The target was a calcineurin-like phosphoesterase domain-containing protein from an unclassified Okeania, possibly just one domain of it: MRIVMGHLPFYAVAPTKNKMGDVLAKADELITMLEKYNVHLYISGHHHAYFPGYKGNLKLLYSGALGSGPRTLIGSDLSPRNTLTVVDINLEENQSFYTTYDMNTLAVVDPQELPEKITGINGSVLREKEASLKSKIKS

The starting binder was a nanobody: QVQLQESGGGLVQAGGSLRLSCAASGSLSSITVLGWYRQAPGKQRELVAVILGSIINYADSVKGRFTISRDNAKNTVYLQMDSLRPEDTAVYYCNALDLLRRGAVYWGQGTQVTVSS

Predicted starting complex, target first:
């Protein structure tokens, strides 16, 4: 399984970061390249807003702010929250699952409260379907 | 069972320093986030700092003034608070989030920190 980490995301998810310079240029070209090399997951930061996204077959995990400066999501009324994401990997099935904690309340984030699609300056990212399969096992 | 016991709170003048300690009794997994939270009167509890192994993160309001550290041999987490301000006045809580035990959460009872102007 291949996982790529970068500072900048491909698509904007936070309103204050919805501009050139805060997203990767040539996002679609880079995503096509990562898919060609069987990259499973791209992890990014900078936007300080948790979002379990995908584009095509590529998972796009937006890492939230653990301690400082959390931001809202474009098109969401949810208050900003500090988050930590645990990624569980099943190598035999080539799958990954997220459990994301709100670090202010310590509750598990329910992915159904997040937008189904976020549209920014250079494209859109969809919320993963059933992105927290392990959340169904947890109370 | 995990129990957390805070100590080191008190009254201090603005610009002063305090060091909080939190001793953990019981077994914590190797993937346990230790942290400090605080609650001022009439406000919600807020994150101050967290530590997981070598990973450390701070709230913006305390960055550069507070330092979290851990002594694994003593199973103790510390918060060094320097350049204290009146707005740092709160009850400070030690917290443990055990990522392997389905996010089991443990809280200390809290220690009062009062910063006079």
């Amino acid at each position: 399984m291949r996982i790529v980490m970068g500072h900048l995301p491909f698509y904007a998810v936070a309103p204050t970061k919805n501009k050139m310079g805060d997203v990767l240029a040539k996002a679609d070209e880079l995503i096509t390249m990562l898919e060609k090399y069987n990259v499973h997951l791209y992890i990014s930061g900078h936007h300080h807003a948790y979002f379990p996204g995908y584009k095509g077959n590529l998972k796009l995990l937006y890492s939230g702010a653990l301690g400082s400066g959390p931001r809202t999501l474009i098109g969401s009324d949810l208050s900003p929250r500090n988050t930590l994401t645990v990624v569980d990997i099943n190598l035999e099935e080539n799958q990954s699952f997220y459990t994301t904690y709100d670090m202010n309340t310590l509750a598990v984030v329910d992915p159904q409260e997040l937008p189904e699609k976020i549209t920014g300056i250079n494209g859109s990212v969809l919320r993963e379907k059933e992105a927290s399969l392990k959340s169904k096992i947890k109370s | 069972q995990v129990q957390l016991q805070e100590s080191g709170g008190g009254l201090v003048q603005a610009g002063g320093s305090l060091r909080l300690s939190c001793a953990a009794s019981g077994s914590l997994s190797s993937i346990t986030v230790l942290g400090w939270y605080r609650q001022a009167p009439g406000k919600q509890r807020e994150l101050v700092a967290v530590i997981l192994g070598s990973i450390i993160n701070y709230a913006d309001s305390v960055k550069g003034r507070f330092t979290i550290s851990r002594d694994n041999a003593k199973n103790t987490v510390y918060l060094q608070m320097d350049s204290l301000r009146p707005e740092d006045t709160a009850v400070y809580y030690c917290n443990a989030l055990d990522l392997l035990r389905r996010g089991a959460v443990y809280w200390g009872q809290g220690t009062q920190v009062t910063v006079s102007s």

Residues are numbered sequentially along each chain, not by an antibody scheme. All structures and binding changes here were computed, and none was checked by experiment.

The site combined target strand residues L84, V86 and Y101 with nearby loops. In the nanobody's CDR3, L97 lay against target Y101 and M103, L99 against L84, V86 and Y101, and V105 against L106. CDR2 residues V50 and N57 met the target's L66 loop. From the framework, Y37 hydrogen-bonded to the backbone of target M103 and D60 to S68, while L47 touched N82 and W107 touched L106. Each round was compared with the parent, the best design up to then.

## Round 1: L97M

L97M, in CDR3, left predicted affinity about the same. Methionine covered target Y101 and M103 as leucine had, suggesting that either nonpolar side chain could fill this space. The swap was not kept.

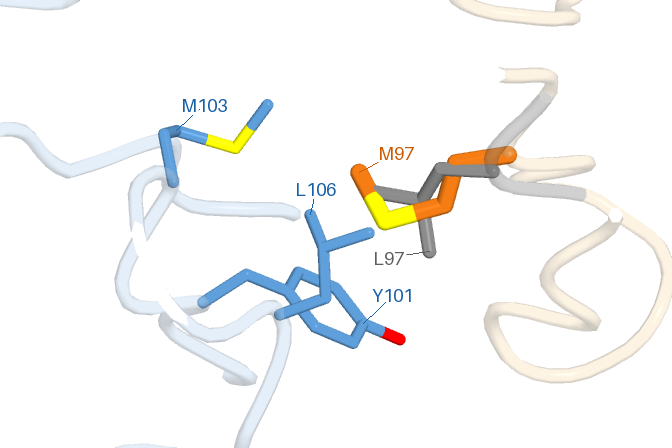
L97M beside target Y101, M103 and L106, with the old side chain gray, the new one orange and target residues blue. Only one of the repeated predictions is pictured each time, with dashes for its possible hydrogen bonds; a bond that most other predictions lack is treated as absent in the text.

## Round 2: Y58I

The CDR2 swap Y58I scored level with the parent and was set aside. Tyrosine had only grazed target G67 and S68, and isoleucine made no lasting contact, so the ring seemed dispensable. Elsewhere, binder L47 picked up target N104.

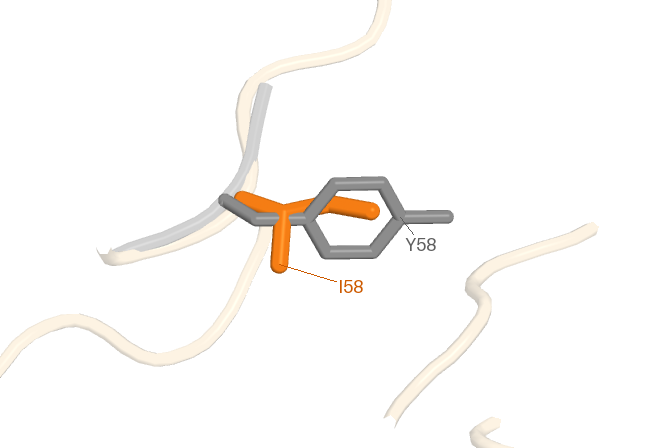
Y58I, with the old binder overlaid on the new pose and no target residue near enough to draw.

## Round 3: G103I

With G103I in CDR3, predicted binding was essentially unchanged. Like glycine, isoleucine only brushed target Y101, so the added bulk apparently found little to grip. The parent stayed.

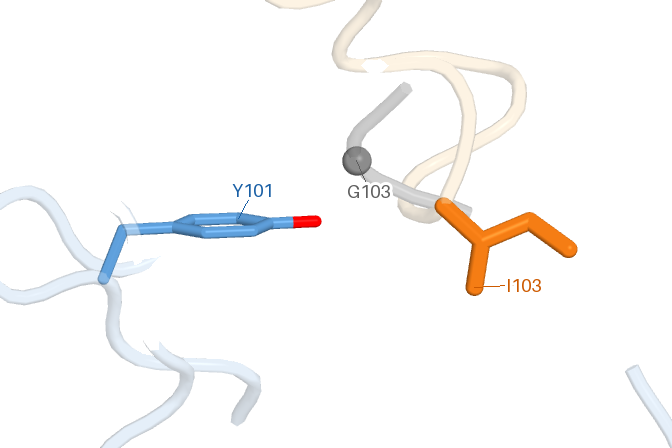
G103I beside target Y101.

## Round 4: L97M and R102N

Pairing L97M with R102N in CDR3 made no clear difference to predicted affinity. M97 again lay on target Y101 and M103. Binder R102 had skimmed target Y101, whereas asparagine settled against I137, a new contact with no evident benefit. Neither swap was retained.

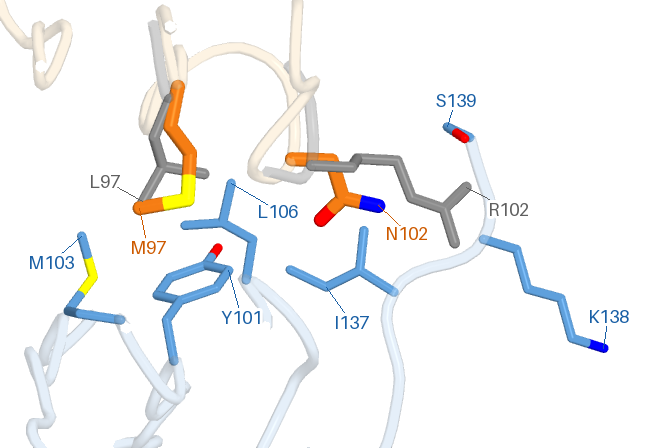
R102N and L97M with target Y101, M103, L106 and I137.

## Round 5: L97V

L97V was predicted to weaken binding sharply and was dropped. The variant could not be placed reliably on the target. Valine is shorter than leucine or methionine and branches next to the backbone, so it plausibly failed to reach target Y101 and M103, or strained the loop.

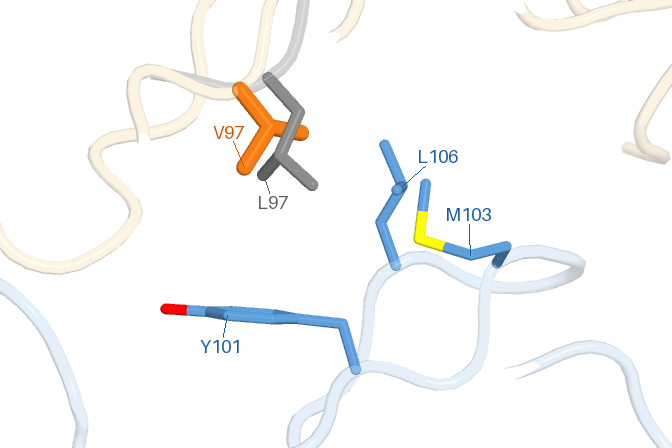
L97V near target Y101, M103 and L106.

## Round 6: L99W, R102V and V105Y

The CDR3 swaps L99W, R102V and V105Y scored far below the parent and were discarded. No trustworthy binding arrangement emerged. Large rings replaced the side chains resting on target L84, V86 and Y101 (binder L99) and on L106 (binder V105). Crowding was possible, but no single swap could be blamed.

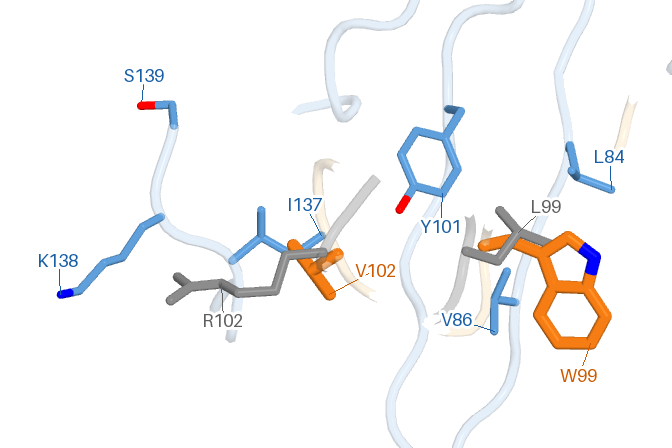
R102V and L99W near target L84, V86, Y101 and I137.

## Round 7: L100N

Predicted affinity was higher with L100N in CDR3, and this variant became the parent. Neither side chain held a contact with the target, so the contacts did not explain the gain. A polar residue may simply have suited this spot in the loop better.

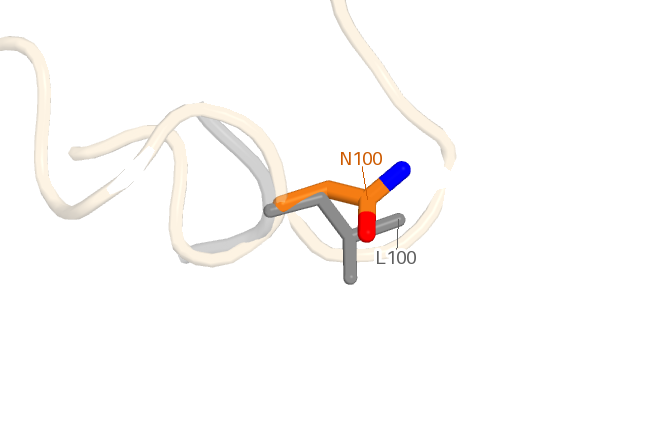
L100N, with no target residue close enough to show.

## Round 8: V33I, L99M and G103T

Combining V33I in CDR1 with L99M and G103T made predicted binding much weaker. I33 rested on target L84, which valine had only grazed, and binder T103 lay against target Y101 and hydrogen-bonded to it. However, M99 kept only L84 and V86, losing target Y101, and binder L97 lost M103. Disturbed nonpolar packing may have outweighed the new contacts. The set was rejected.

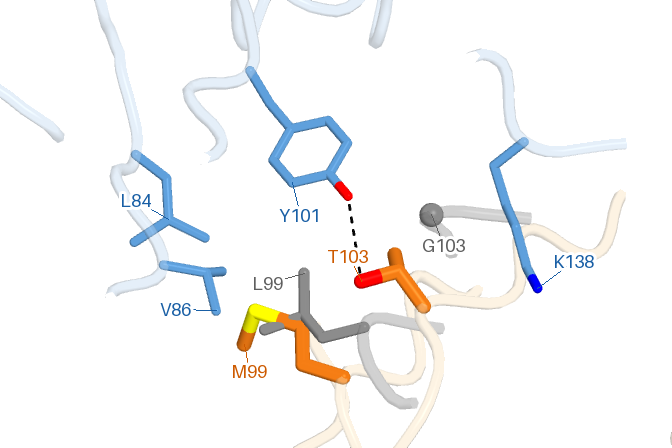
L99M and G103T with target L84, V86, Y101 and K138.

## Round 9: R102P and V105D

Together, R102P and V105D were predicted to destabilize the complex severely, and the parent stood. The variant's position on the target was uncertain. Aspartate put a charge where valine had met the nonpolar target L106, while proline constrained the backbone where arginine had brushed target Y101 and K138. Either could have been responsible.

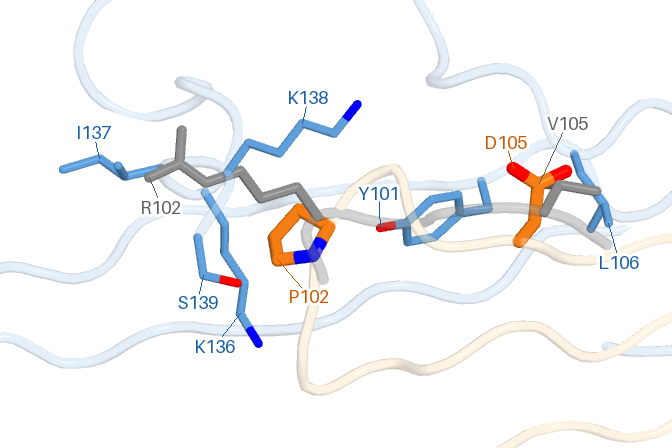
R102P and V105D near target Y101, L106, I137 and K138.

## Round 10: V33Y and N95L

Predicted affinity was far lower for V33Y with the CDR3 swap N95L, and neither was kept. Binder V33 had lightly touched target L84 and M103, and N95 had just reached L106. Larger residues might have crowded these margins, but without a dependable model of the complex the cause remained open.

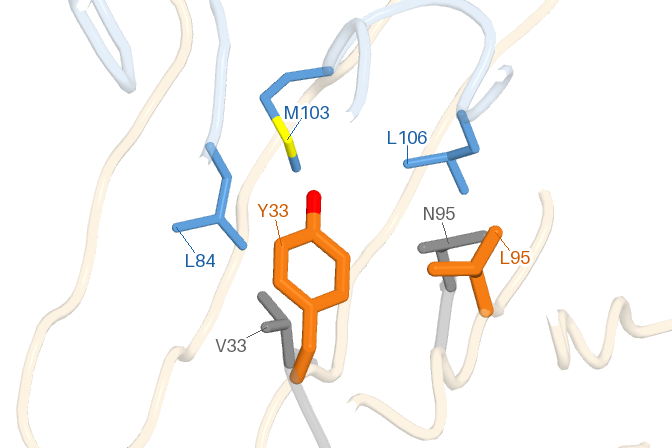
V33Y and N95L near target L84, M103 and L106.

## Round 11: V33L, S54G and R101Y

V33L, S54G and R101Y, one in each CDR, were predicted to strengthen binding and formed the new parent. L33 grazed target L84 and M103 as valine had, and position 54 stayed out of contact. Binder R101 had had no regular partner, but tyrosine lay against target F97, K136 and I137, a surface whose nonpolar parts could suit a ring.

Binder Y37 also gained packing on target N104, the L47 backbone hydrogen-bonded to that residue, and N57 bonded to the backbone of target G67. Meanwhile, binder L97 lost M103 and V105 lost L106. The tyrosine was a plausible contributor, though it was not tested alone.

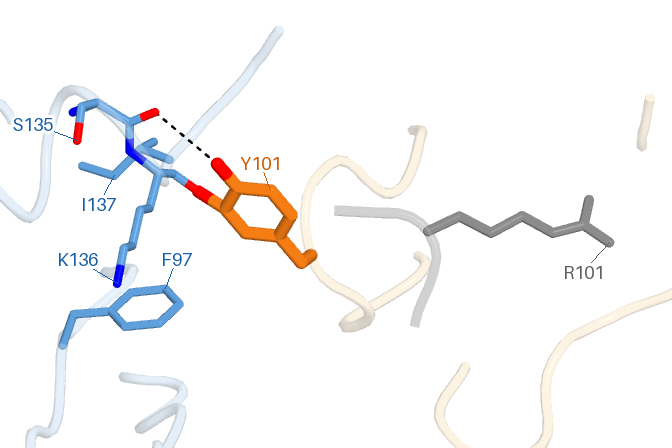
R101Y with target F97, S135, K136 and I137, the old binder overlaid on the new pose.

## Round 12: V50R, Y58V and L99R

The variant carrying V50R, Y58V and L99R scored far below the parent and was abandoned. It had no convincing placement on the target. Binder V50 had skimmed target L66 and M103, Y58 had brushed G67, and L99 had sat on L84, V86 and Y101. Bringing charged arginines against these largely nonpolar surfaces was a likely cost.

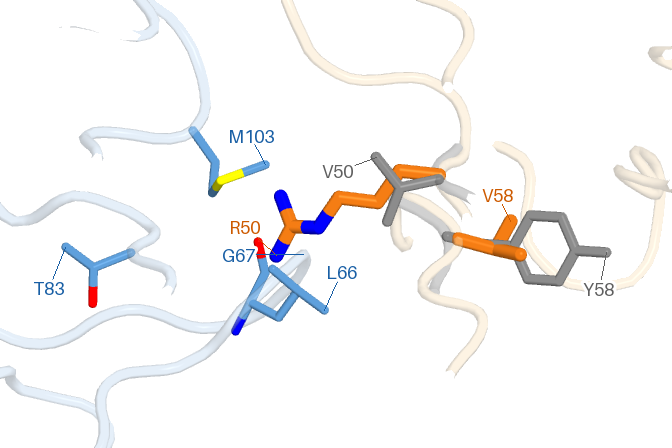
V50R and Y58V near target L66, G67, T83 and M103, the variant overlaid on the earlier design's pose.

## Round 13: I56T and A104P

I56T in CDR2 and A104P in CDR3 were predicted to stabilize the complex, and both were carried forward. Neither position held a target contact before or after, but binder D60 gained a backbone-to-backbone hydrogen bond with target G67. The effect was probably indirect, perhaps through proline stiffening CDR3 or threonine better suiting solvent.

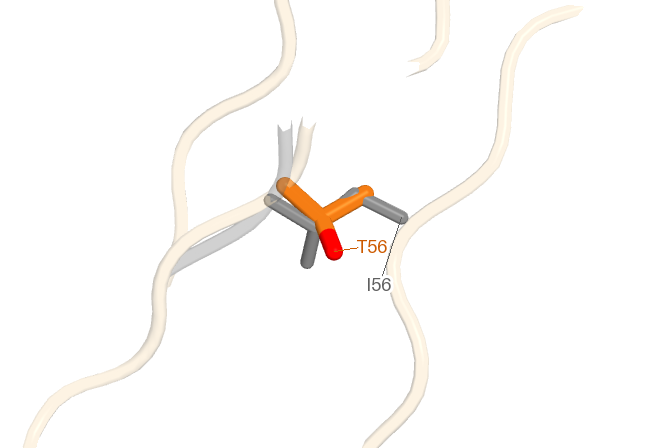
I56T, with no target residue within drawing range.

## Round 14: N95M and L99F

Predicted binding was weaker with N95M and L99F, so the parent remained. M95 packed against target L106, which asparagine had scarcely reached, and binder V105 regained L106. F99 added target Y101 to leucine's contacts with L84 and V86. Yet binder Y101 lost target I137, suggesting that extra bulk had shifted CDR3.

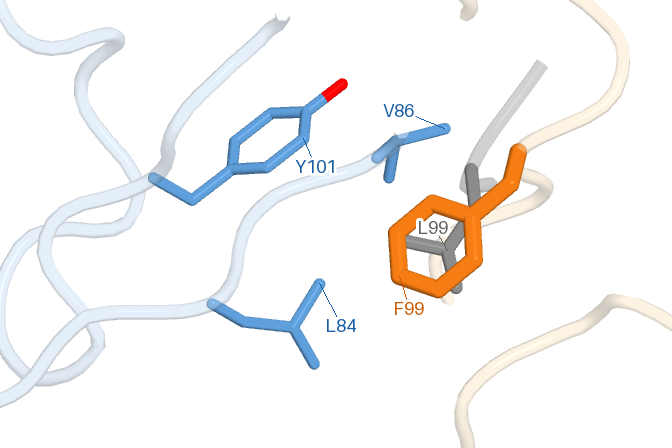
L99F with target L84, V86 and Y101.

## Round 15: I31L, L97F and Y101R

I31L in CDR1, with L97F and Y101R, gave lower predicted affinity and was not adopted. Position 31 stayed out of contact, and F97 lay on target Y101 as leucine had. Restoring arginine at binder position 101 removed the contact with target I137, and binder D60 lost its backbone bond to G67. Binder V50 gained target L66, and R102 gained V86 and a salt bridge with D88, apparently without compensating. The result fitted a useful role for the tyrosine but did not isolate it.

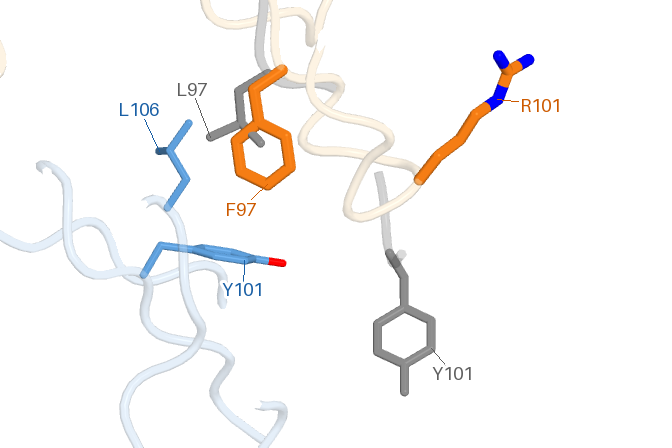
Y101R and L97F with target Y101 and L106, the old binder overlaid on the new pose.

## The final design

The best design came from round 13 and carried V33L, S54G, I56T, L100N, R101Y and A104P. Its interface was modelled confidently, and its predicted binding was far stronger than the starting nanobody's.

Final sequence: QVQLQESGGGLVQAGGSLRLSCAASGSLSSITLLGWYRQAPGKQRELVAVILGGITNYADSVKGRFTISRDNAKNTVYLQMDSLRPEDTAVYYCNALDLNYRGPVYWGQGTQVTVSS

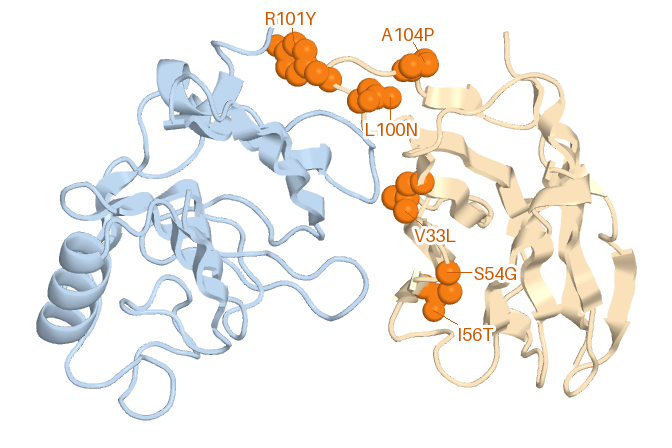
The final complex, with the target pale blue, the binder pale orange and side chains changed from the start as orange spheres.

## What this target wants

The predictions favored medium-sized nonpolar CDR3 side chains on the target's strands: leucine at binder 97 on target Y101 (methionine also served), and leucine at 99 on L84 and V86. They also favored designs with tyrosine at binder 101 reaching target I137. Away from direct contact, N100 helped, as did T56 and P104 as a pair.

The remaining anchors were never swapped. Binder Y37 hydrogen-bonded to the backbone of target M103 and packed on M103, N104 and L106, while W107 also covered L106. The L47 backbone bonded to target N104, and polar N57 and D60 held the L66–G69 loop through packing and hydrogen bonds to its backbone.

The clearest thing to avoid was valine at binder 97. The predictions also disfavored every design that replaced L99, changed N95 to a larger nonpolar residue, or put tyrosine or aspartate at 105, although those swaps always came with others. Added contacts alone did not reliably raise predicted affinity.